# Exploring a minibinder's interface with an SRPBCC protein

The target is an SRPBCC domain-containing protein from Actinomycetes.

Target sequence: MPDIRHRVGVYAPQQQVYDTVRTPEGVSKWWMPARGDGEHALEFGDQDEPVLTTRVTELVPGRRVRWECVTGPGEWVGTTITFDFSPGPAAGETVVNFTHADWREPVEFMHHCSTRWGQFLFSLKNGLEHGGWQPVADMPRASSWN

Starting minibinder: MEDHEAYVIIFYRSKDGSRKRRVDFYVTVSPDMTLEEFKEAVKEELEKGAGLKKGEPPFTPEEIEEIIEALEEQIKKEGFKPGNIRAVVLKVR

Folding the sequences together gives this model.
């Protein structure tokens, strides 16, 4: 099964990067409005009709956040999203190794989503480094698919 | 193996669309819990009005039964053993 993978360096304390991904308050800053408890499940997008819901399948404090997509785009249902945090080679750098795994097949929509994940991870990076949060509504589209 | 909490989120819409509710609550789950025991634990929380906002009308017994039937279908489809459940996201219509 194919996967999407990204590596981004973030000049911020590792625990802070982890908390910004784990919590609905943190996710709301860099990605899209989020609700849930951040420990068992999250919902993303409009509170009345979320565009994505996930189960939280693994938390390793300061080191890993893992989600399973439960509702959302049909291609996303049953896929796994993982953020792994580790010290980077530069002083003060946290490396985020991102994986969106268990896609049923390598379709063009998967490649579009890979570009979008690049945008989302830069929003996380810019937000933590410089306060330049750019949630999805403020981002340029990756293609006509959005 | 010890008891743990399972987080339950339910997005409910009535058949005519006139009632739309989101509720969430926790259920204590034991490692040897059966599906019937898990269904009963969720039913008890629904009967207590768990997750309802102030002033929201309670689920009727018929609505609760509908929710519990959908819950069972989803657990069976996902293949989870009840004692291992950590989160349920259930969409009823």
């Amino acid at each position: 099964m194919p996967d999407i993978r990204h590596r981004v360096g973030v000049y911020a304390p590792q625990q802070q990067v982890y908390d910004t991904v784990r919590t609905p308050e943190g996710v709301s800053k860099w990605w899209m409005p989020a609700r849930g408890d951040g420990e068992h499940a999250l919902e993303f997008g409009d509170q009345d009709e979320p565009v994505l819901t996930t189960r939280v399948t693994e938390l390793v404090p300061g080191r890993r956040v893992r989600w399973e997509c439960v509702t959302g785009p049909g291609e996303w249902v049953g896929t796994t999203i993982t953020f792994d945090f580790s010290p980077g080679p530069a002083a003060g750098e946290t490396v985020v190794n991102f994986t969106h795994a268990d896609w049923r097949e390598p379709v063009e929509f998967m490649h579009h989503c890979s570009t979008r994940w690049g945008q989302f991870l830069f929003s996380l990076k810019n937000g933590l480094e410089h306060g330049g949060w750019q949630p999805v509504a403020d981002m340029p589209r990756a293609s006509s698919w959005n | 193996m010890e008891d743990h909490e399972a987080y339950v989120i339910i997005f409910y819409r009535s058949k005519d669309g006139s009632r739309k509710r989101r509720v969430d609550f926790y259920v204590t789950v034991s490692p040897d819990m059966t599906l019937e025991e898990f269904k009963e634990a969720v039913k008890e929380e629904l009967e207590k009005g768990a997750g309802l906002k102030k002033g929201e009308p309670p689920f009727t017994p018929e609505e609760i039964e509908e929710i519990i039937e959908a819950l069972e279908e989803q657990i069976k489809k996902e293949g989870f053993k009840p004692g291992n459940i950590r989160a349920v996201v259930l969409k009823v219509r």

Every structure and binding effect here is a model's prediction, presumably a sensible guess, but never a measurement.

## The binder's second and third strands

Q: On the binder's third strand, V89 rests against target T53. What does V89->M do?

A: The variant outperforms the starting design in silico and becomes the reference, the design that new variants are built on and compared with. M89 keeps T53 and also reaches target V70, although binder A87 loses touch with target R55. The longer side chain probably covers more nonpolar surface.

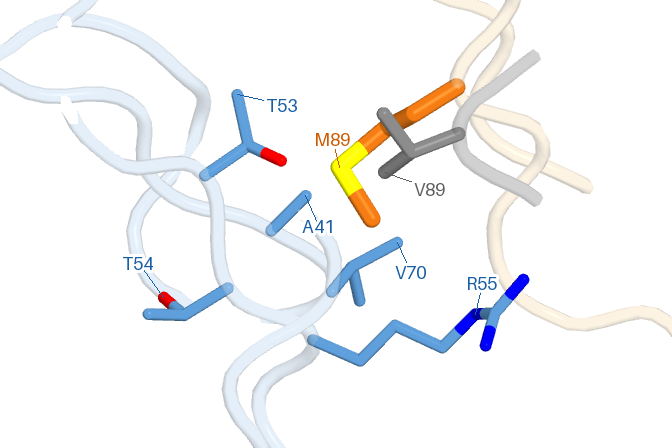
V89->M near target T53, R55 and V70, with the old side chain gray, the new one orange and target residues blue. Throughout, dashed lines are the polar contacts of just the one model drawn; the discussion ignores those that don't recur across predictions.

Q: On the same strand, binder A87 lies against target H40. How does A87->V fare?

A: It is predicted to bind far worse and is dropped. The model finds no reliable binding arrangement, so there are no new contacts to read. A branched side chain may be too bulky where alanine fits.

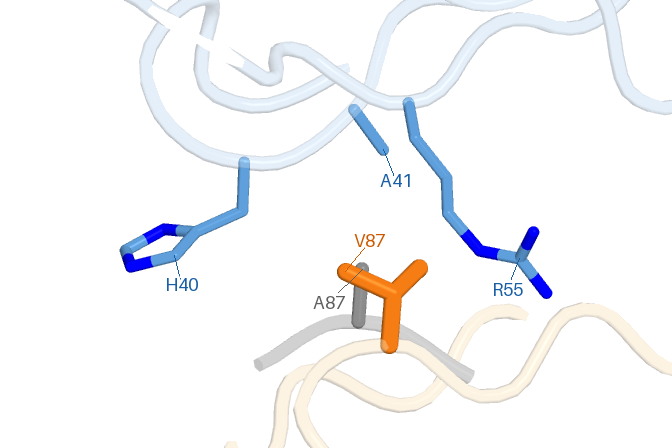
A87->V with target H40, A41 and R55.

Q: Binder R22, on the second strand, forms a salt bridge with target E43 and presses against both E43 and the like-charged R35. What follows from R22->H?

A: Predicted binding diminishes sharply, with no convincing placement of the binder, so R22 stays. Histidine is shorter and mostly neutral, and presumably cannot replace the salt bridge.

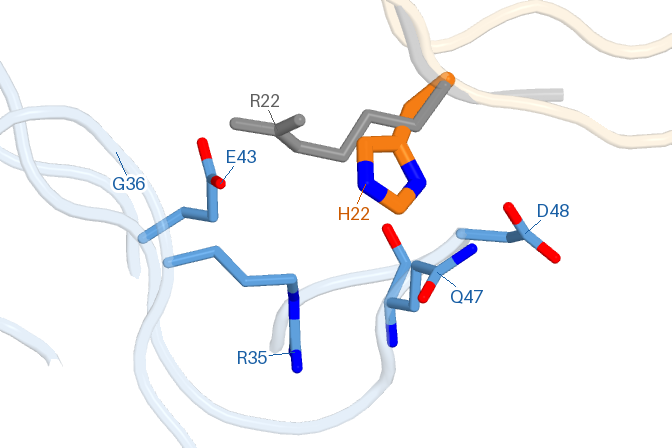
R22->H overlaid on the reference pose, near target R35 and E43.

Q: The binder's second strand touches target D48 through K20 and hydrogen-bonds to target D37 through Y26, while its M89 covers target T53 and V70. What about K20->E/Y26->Q/M89->E?

A: This variant is much less likely to bind, by the model, and is discarded. No dependable complex emerges. A negative charge beside D48, a lost aromatic ring and a charge against V70 could each hurt, but their effects cannot be separated.

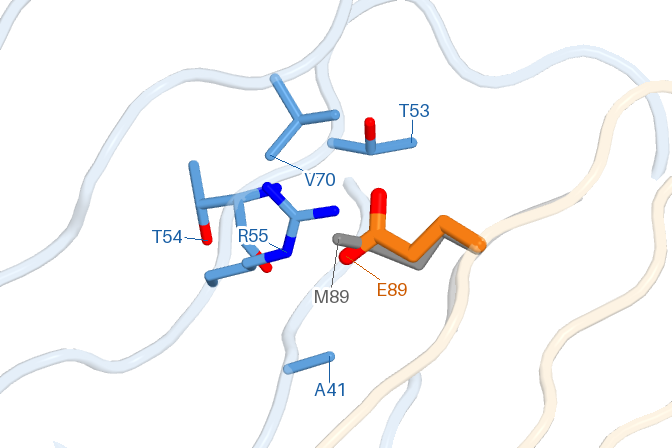
M89->E overlaid on the reference pose, near target T53 and V70.

Q: What if binder M89, which contacts target T53 and V70, changes alone, as M89->N?

A: The swap is predicted to impair binding severely and is not kept. The model cannot dock the variant with confidence. A short, polar amide is probably a poor partner for the methyl groups of T53 and V70.

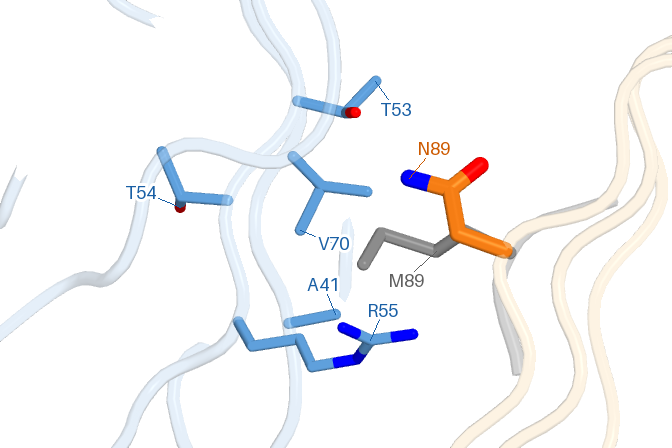
M89->N overlaid on the reference pose, near target T53, R55 and V70.

Q: How does M89->A do at that same spot against target T53 and V70?

A: It too underperforms badly in silico, leaving the binder's position uncertain, and M89 remains. Alanine is nonpolar but tiny, which suggests that the site needs bulk as well as hydrophobicity.

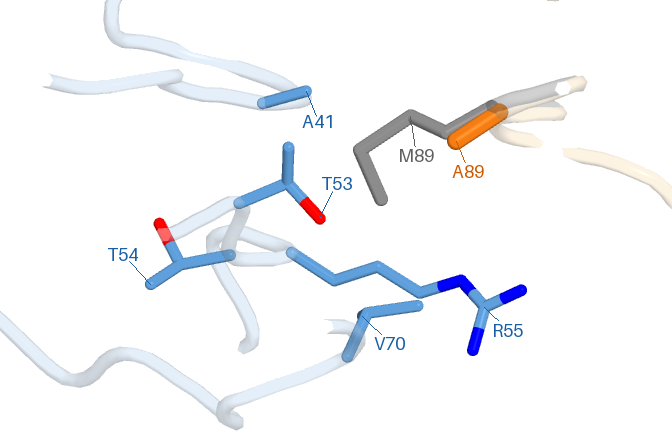
M89->A overlaid on the reference pose, near target A41, T53 and V70.

## Across the binder's sheet

Q: Binder F11, on the first strand, lays its ring against target E43 and P50. What is the effect of F11->K?

A: The model predicts far weaker binding, with no trustworthy arrangement, and the swap is rejected. Lysine might seem to suit the acidic E43, but the ring's broad contact with that side chain and the proline apparently matters more.

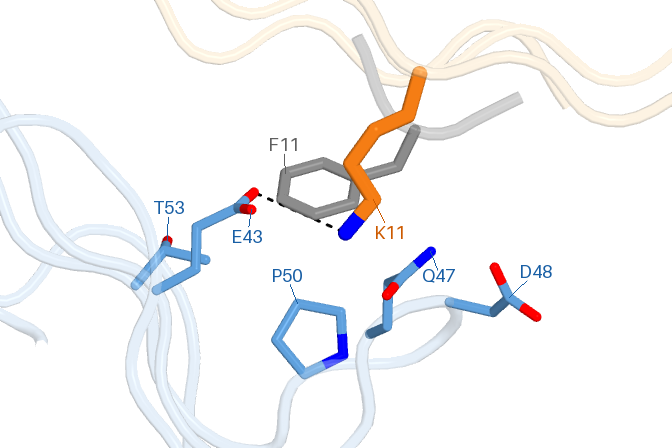
F11->K with target E43, D48, P50 and T53.

Q: Back on the third strand, binder M89 still covers target T53 and V70. What happens with M89->I?

A: This swap is predicted to boost binding, and the variant becomes the reference. I89 touches target A41 as well as T53 and V70, and binder A87 regains target R55. Isoleucine is larger than valine, stiffer than methionine and at home in a strand, so it plausibly fills the patch more snugly.

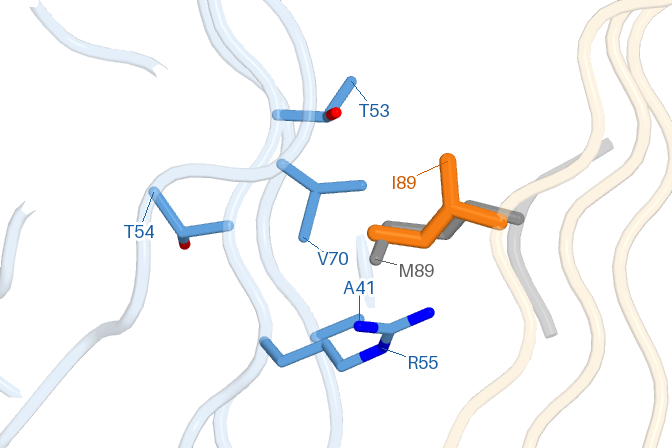
M89->I with target A41, T53, R55 and V70.

Q: Binder E5, early in the first strand, only grazes target H40. Does E5->G matter?

A: The variant underperforms in silico, so E5 stays. G5 grazes H40 too, and contacts do not explain the difference. Glycine's flexibility may loosen the strand.

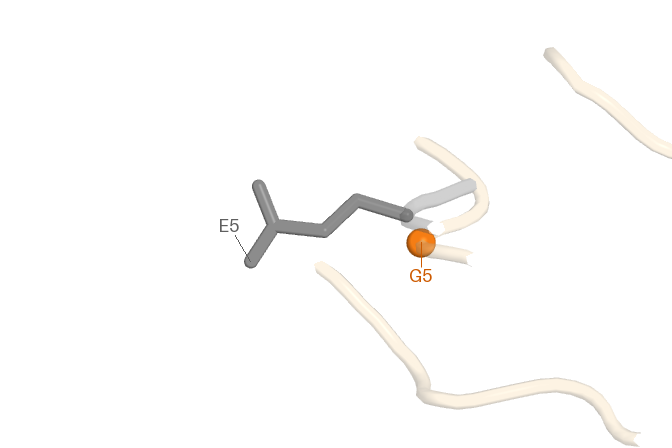
Close-up of E5->G, with no target residue near enough to draw.

Q: Binder Y26, on the second strand, leans on target D37 and hydrogen-bonds to it. What comes of Y26->F?

A: It is predicted to bind worse and is set aside. F26 touches target H40 instead of D37, and binder Y7 loses contact with target G36. The missing hydroxyl, a good donor to aspartate, is the likely cause.

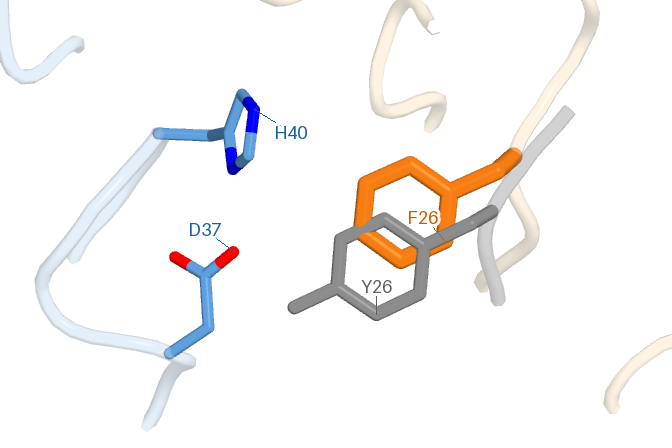
Y26->F with target D37 and H40.

## The binder's loops and the strands beside them

Q: Binder G83 sits in a loop and has no lasting contact with the target. How does G83->E turn out?

A: The variant is more likely to bind, by the model, and takes over as the reference. E83 makes no lasting contact either, so the interface offers no explanation. Replacing glycine might steady the loop leading into the third strand.

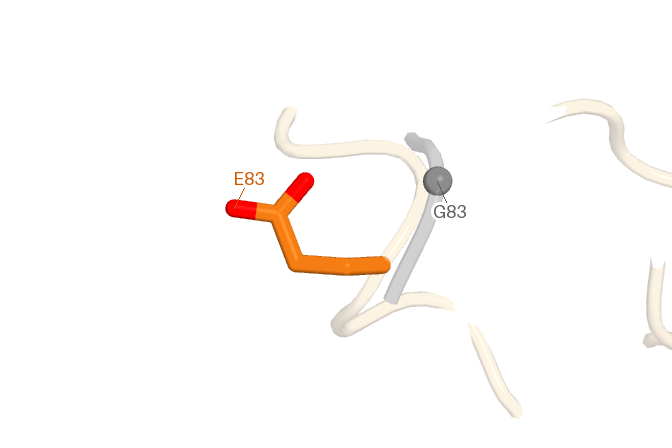
Close-up of G83->E, with no target residue near enough to draw.

Q: Binder F11 now rests on target E43, P50 and T53. What does F11->Y bring?

A: The swap is predicted to diminish binding, and the reference is unchanged. Y11 hydrogen-bonds to E43 and still touches P50 and T53. Binder E5 gains a backbone hydrogen bond with target H40, and binder K53 a salt bridge with target D48. However, binder Y7 loses target G36, and binder R22 no longer packs against E43. The new polar bonds may not repay the lost packing in this setting.

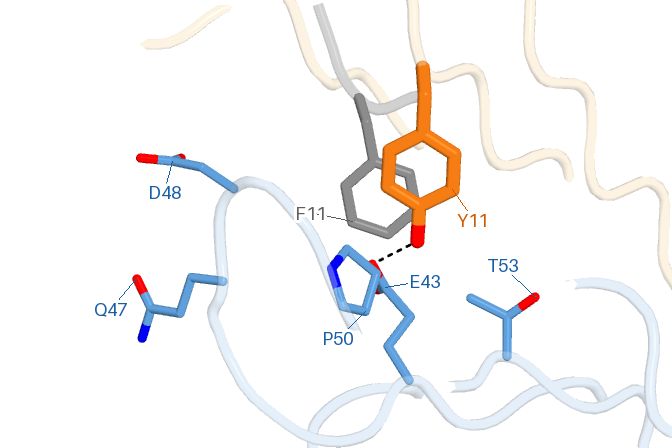
F11->Y with target E43, P50 and T53.

Q: Binder D24, on the second strand, and F59, in a loop, make no persistent target contact, while F11 lies on target E43, P50 and T53. What about F11->Y/D24->V/F59->L?

A: This variant outperforms the reference in silico and replaces it. Y11 hydrogen-bonds to both E43 and T53 and packs against E43 and P50. The E5 and K53 bonds seen with tyrosine alone reappear, and binder R86 gains a hydrogen bond to the backbone of target E39. The same Y7 and R22 packing is lost, as is a salt bridge from binder K20 to target E49.

V24 and L59 make no lasting target contact. Since F11->Y alone underperforms, one or both presumably help indirectly, perhaps by adjusting the fold so that the hydroxyl finds a second partner.

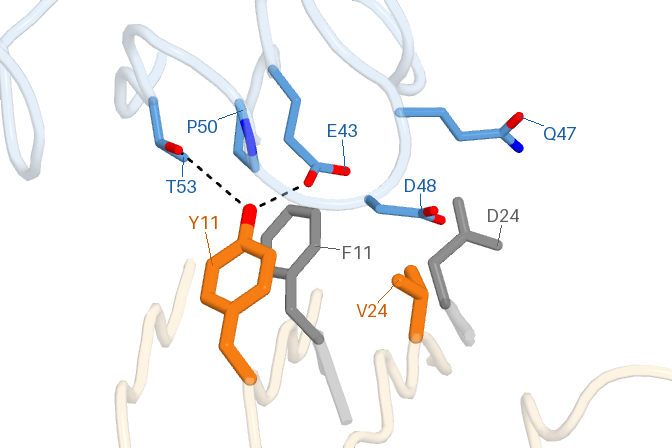
F11->Y and D24->V, with target E43, P50 and T53.

Q: Binder Y7, on the first strand, packs against target D37, H40 and A41. What is the result of Y7->W?

A: Predicted binding is greatly impaired, so Y7 stays. W7 keeps H40 and A41 but trades D37 for target G36, and binder R86 loses its hydrogen bond to the backbone of target V56. Binder K20, R22 and I89 gain contacts with target E49, E43 and R55, respectively. The larger ring may nudge the sheet into a poorer fit despite those additions.

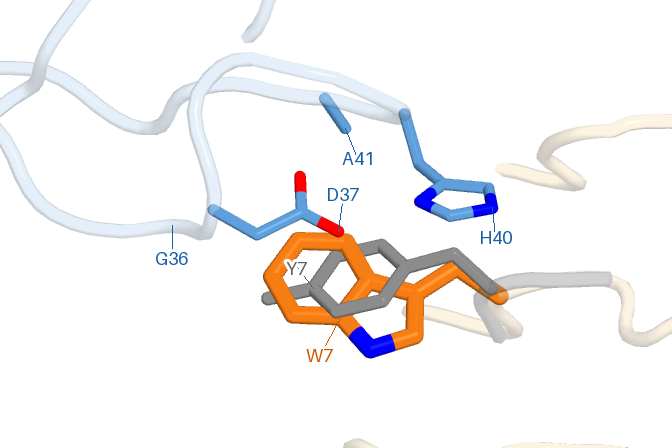
Y7->W with target G36, D37, H40 and A41.

Q: Binder I9, on the first strand, touches target E43. In the binder's loops, K53 pairs with target D48, while R86 lies on target H40 and hydrogen-bonds to the backbone of target E39 and V56. How does I9->V/K53->V/R86->G compare?

A: It is less likely to bind, by the model, and is not carried forward. V9 still touches E43, but V53 has no steady partner and G86 merely brushes H40. Binder Y7 gains a hydrogen bond to E43, while Y11 exchanges its hydrogen bond to target T53 for packing. Losing the loops' polar links is a plausible cause, though no single swap can be blamed.

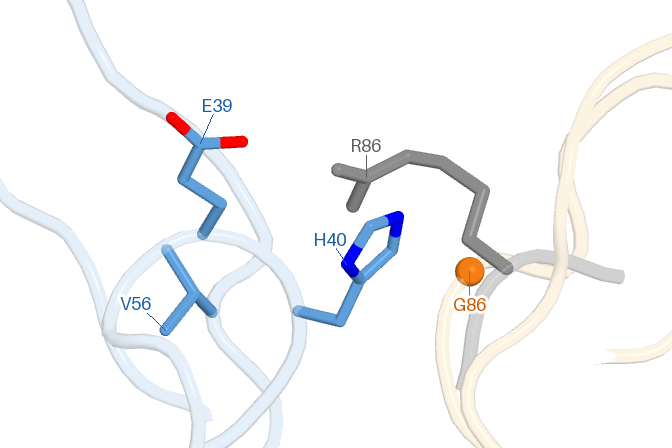
R86->G with target E39, H40 and V56.

Q: Binder R22 still forms its salt bridge with target E43 and lies against the positive target R35. What does R22->M do?

A: The variant is predicted to bind much worse, with no credible docked position, and is dropped. Methionine retains much of arginine's length and removes the repulsion from R35. Together with the histidine result, this suggests that pairing with E43 outweighs that repulsion.

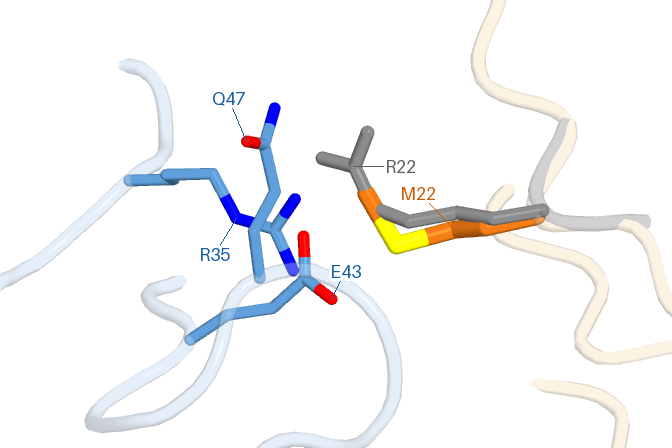
R22->M overlaid on the reference pose, near target R35 and E43.

## What this target wants from a binder

The best design carries F11->Y/D24->V/F59->L/G83->E/V89->I. It far outperforms the starting design in silico, and its interface is modelled with confidence.

Final sequence: MEDHEAYVIIYYRSKDGSRKRRVVFYVTVSPDMTLEEFKEAVKEELEKGAGLKKGEPPLTPEEIEEIIEALEEQIKKEGFKPENIRAVILKVR

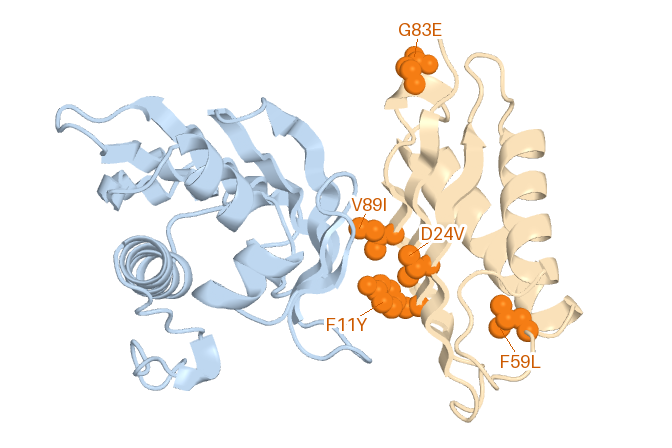
The final complex, with the target pale blue, the binder pale orange and side chains that differ from the start as orange spheres.

The predictions favor a binder sheet with a substantial hydrophobic residue at position 89, against target T53 and V70, where isoleucine does best of those tried. Nearby, they favor a small alanine at 87, against target H40 and R55.

Around target E43, they favor arginine at binder position 22 and an aromatic ring at 11, where tyrosine beats phenylalanine only when accompanied by D24->V/F59->L. By target D37, they favor tyrosines at 7, for packing, and 26, for a hydrogen bond. The binder's K53 and R86 add polar links that seem worth keeping, though neither is tested alone. Its E78 pairs with target R55 but is never varied.

The model disfavors a tiny or polar residue at binder position 89, extra bulk at 7 or 87, lysine at 11, glycine at 5, and losing the charge at 22 or the hydroxyl at 26. Positions without target contact also deserve attention, as the predicted gain from G83->E shows.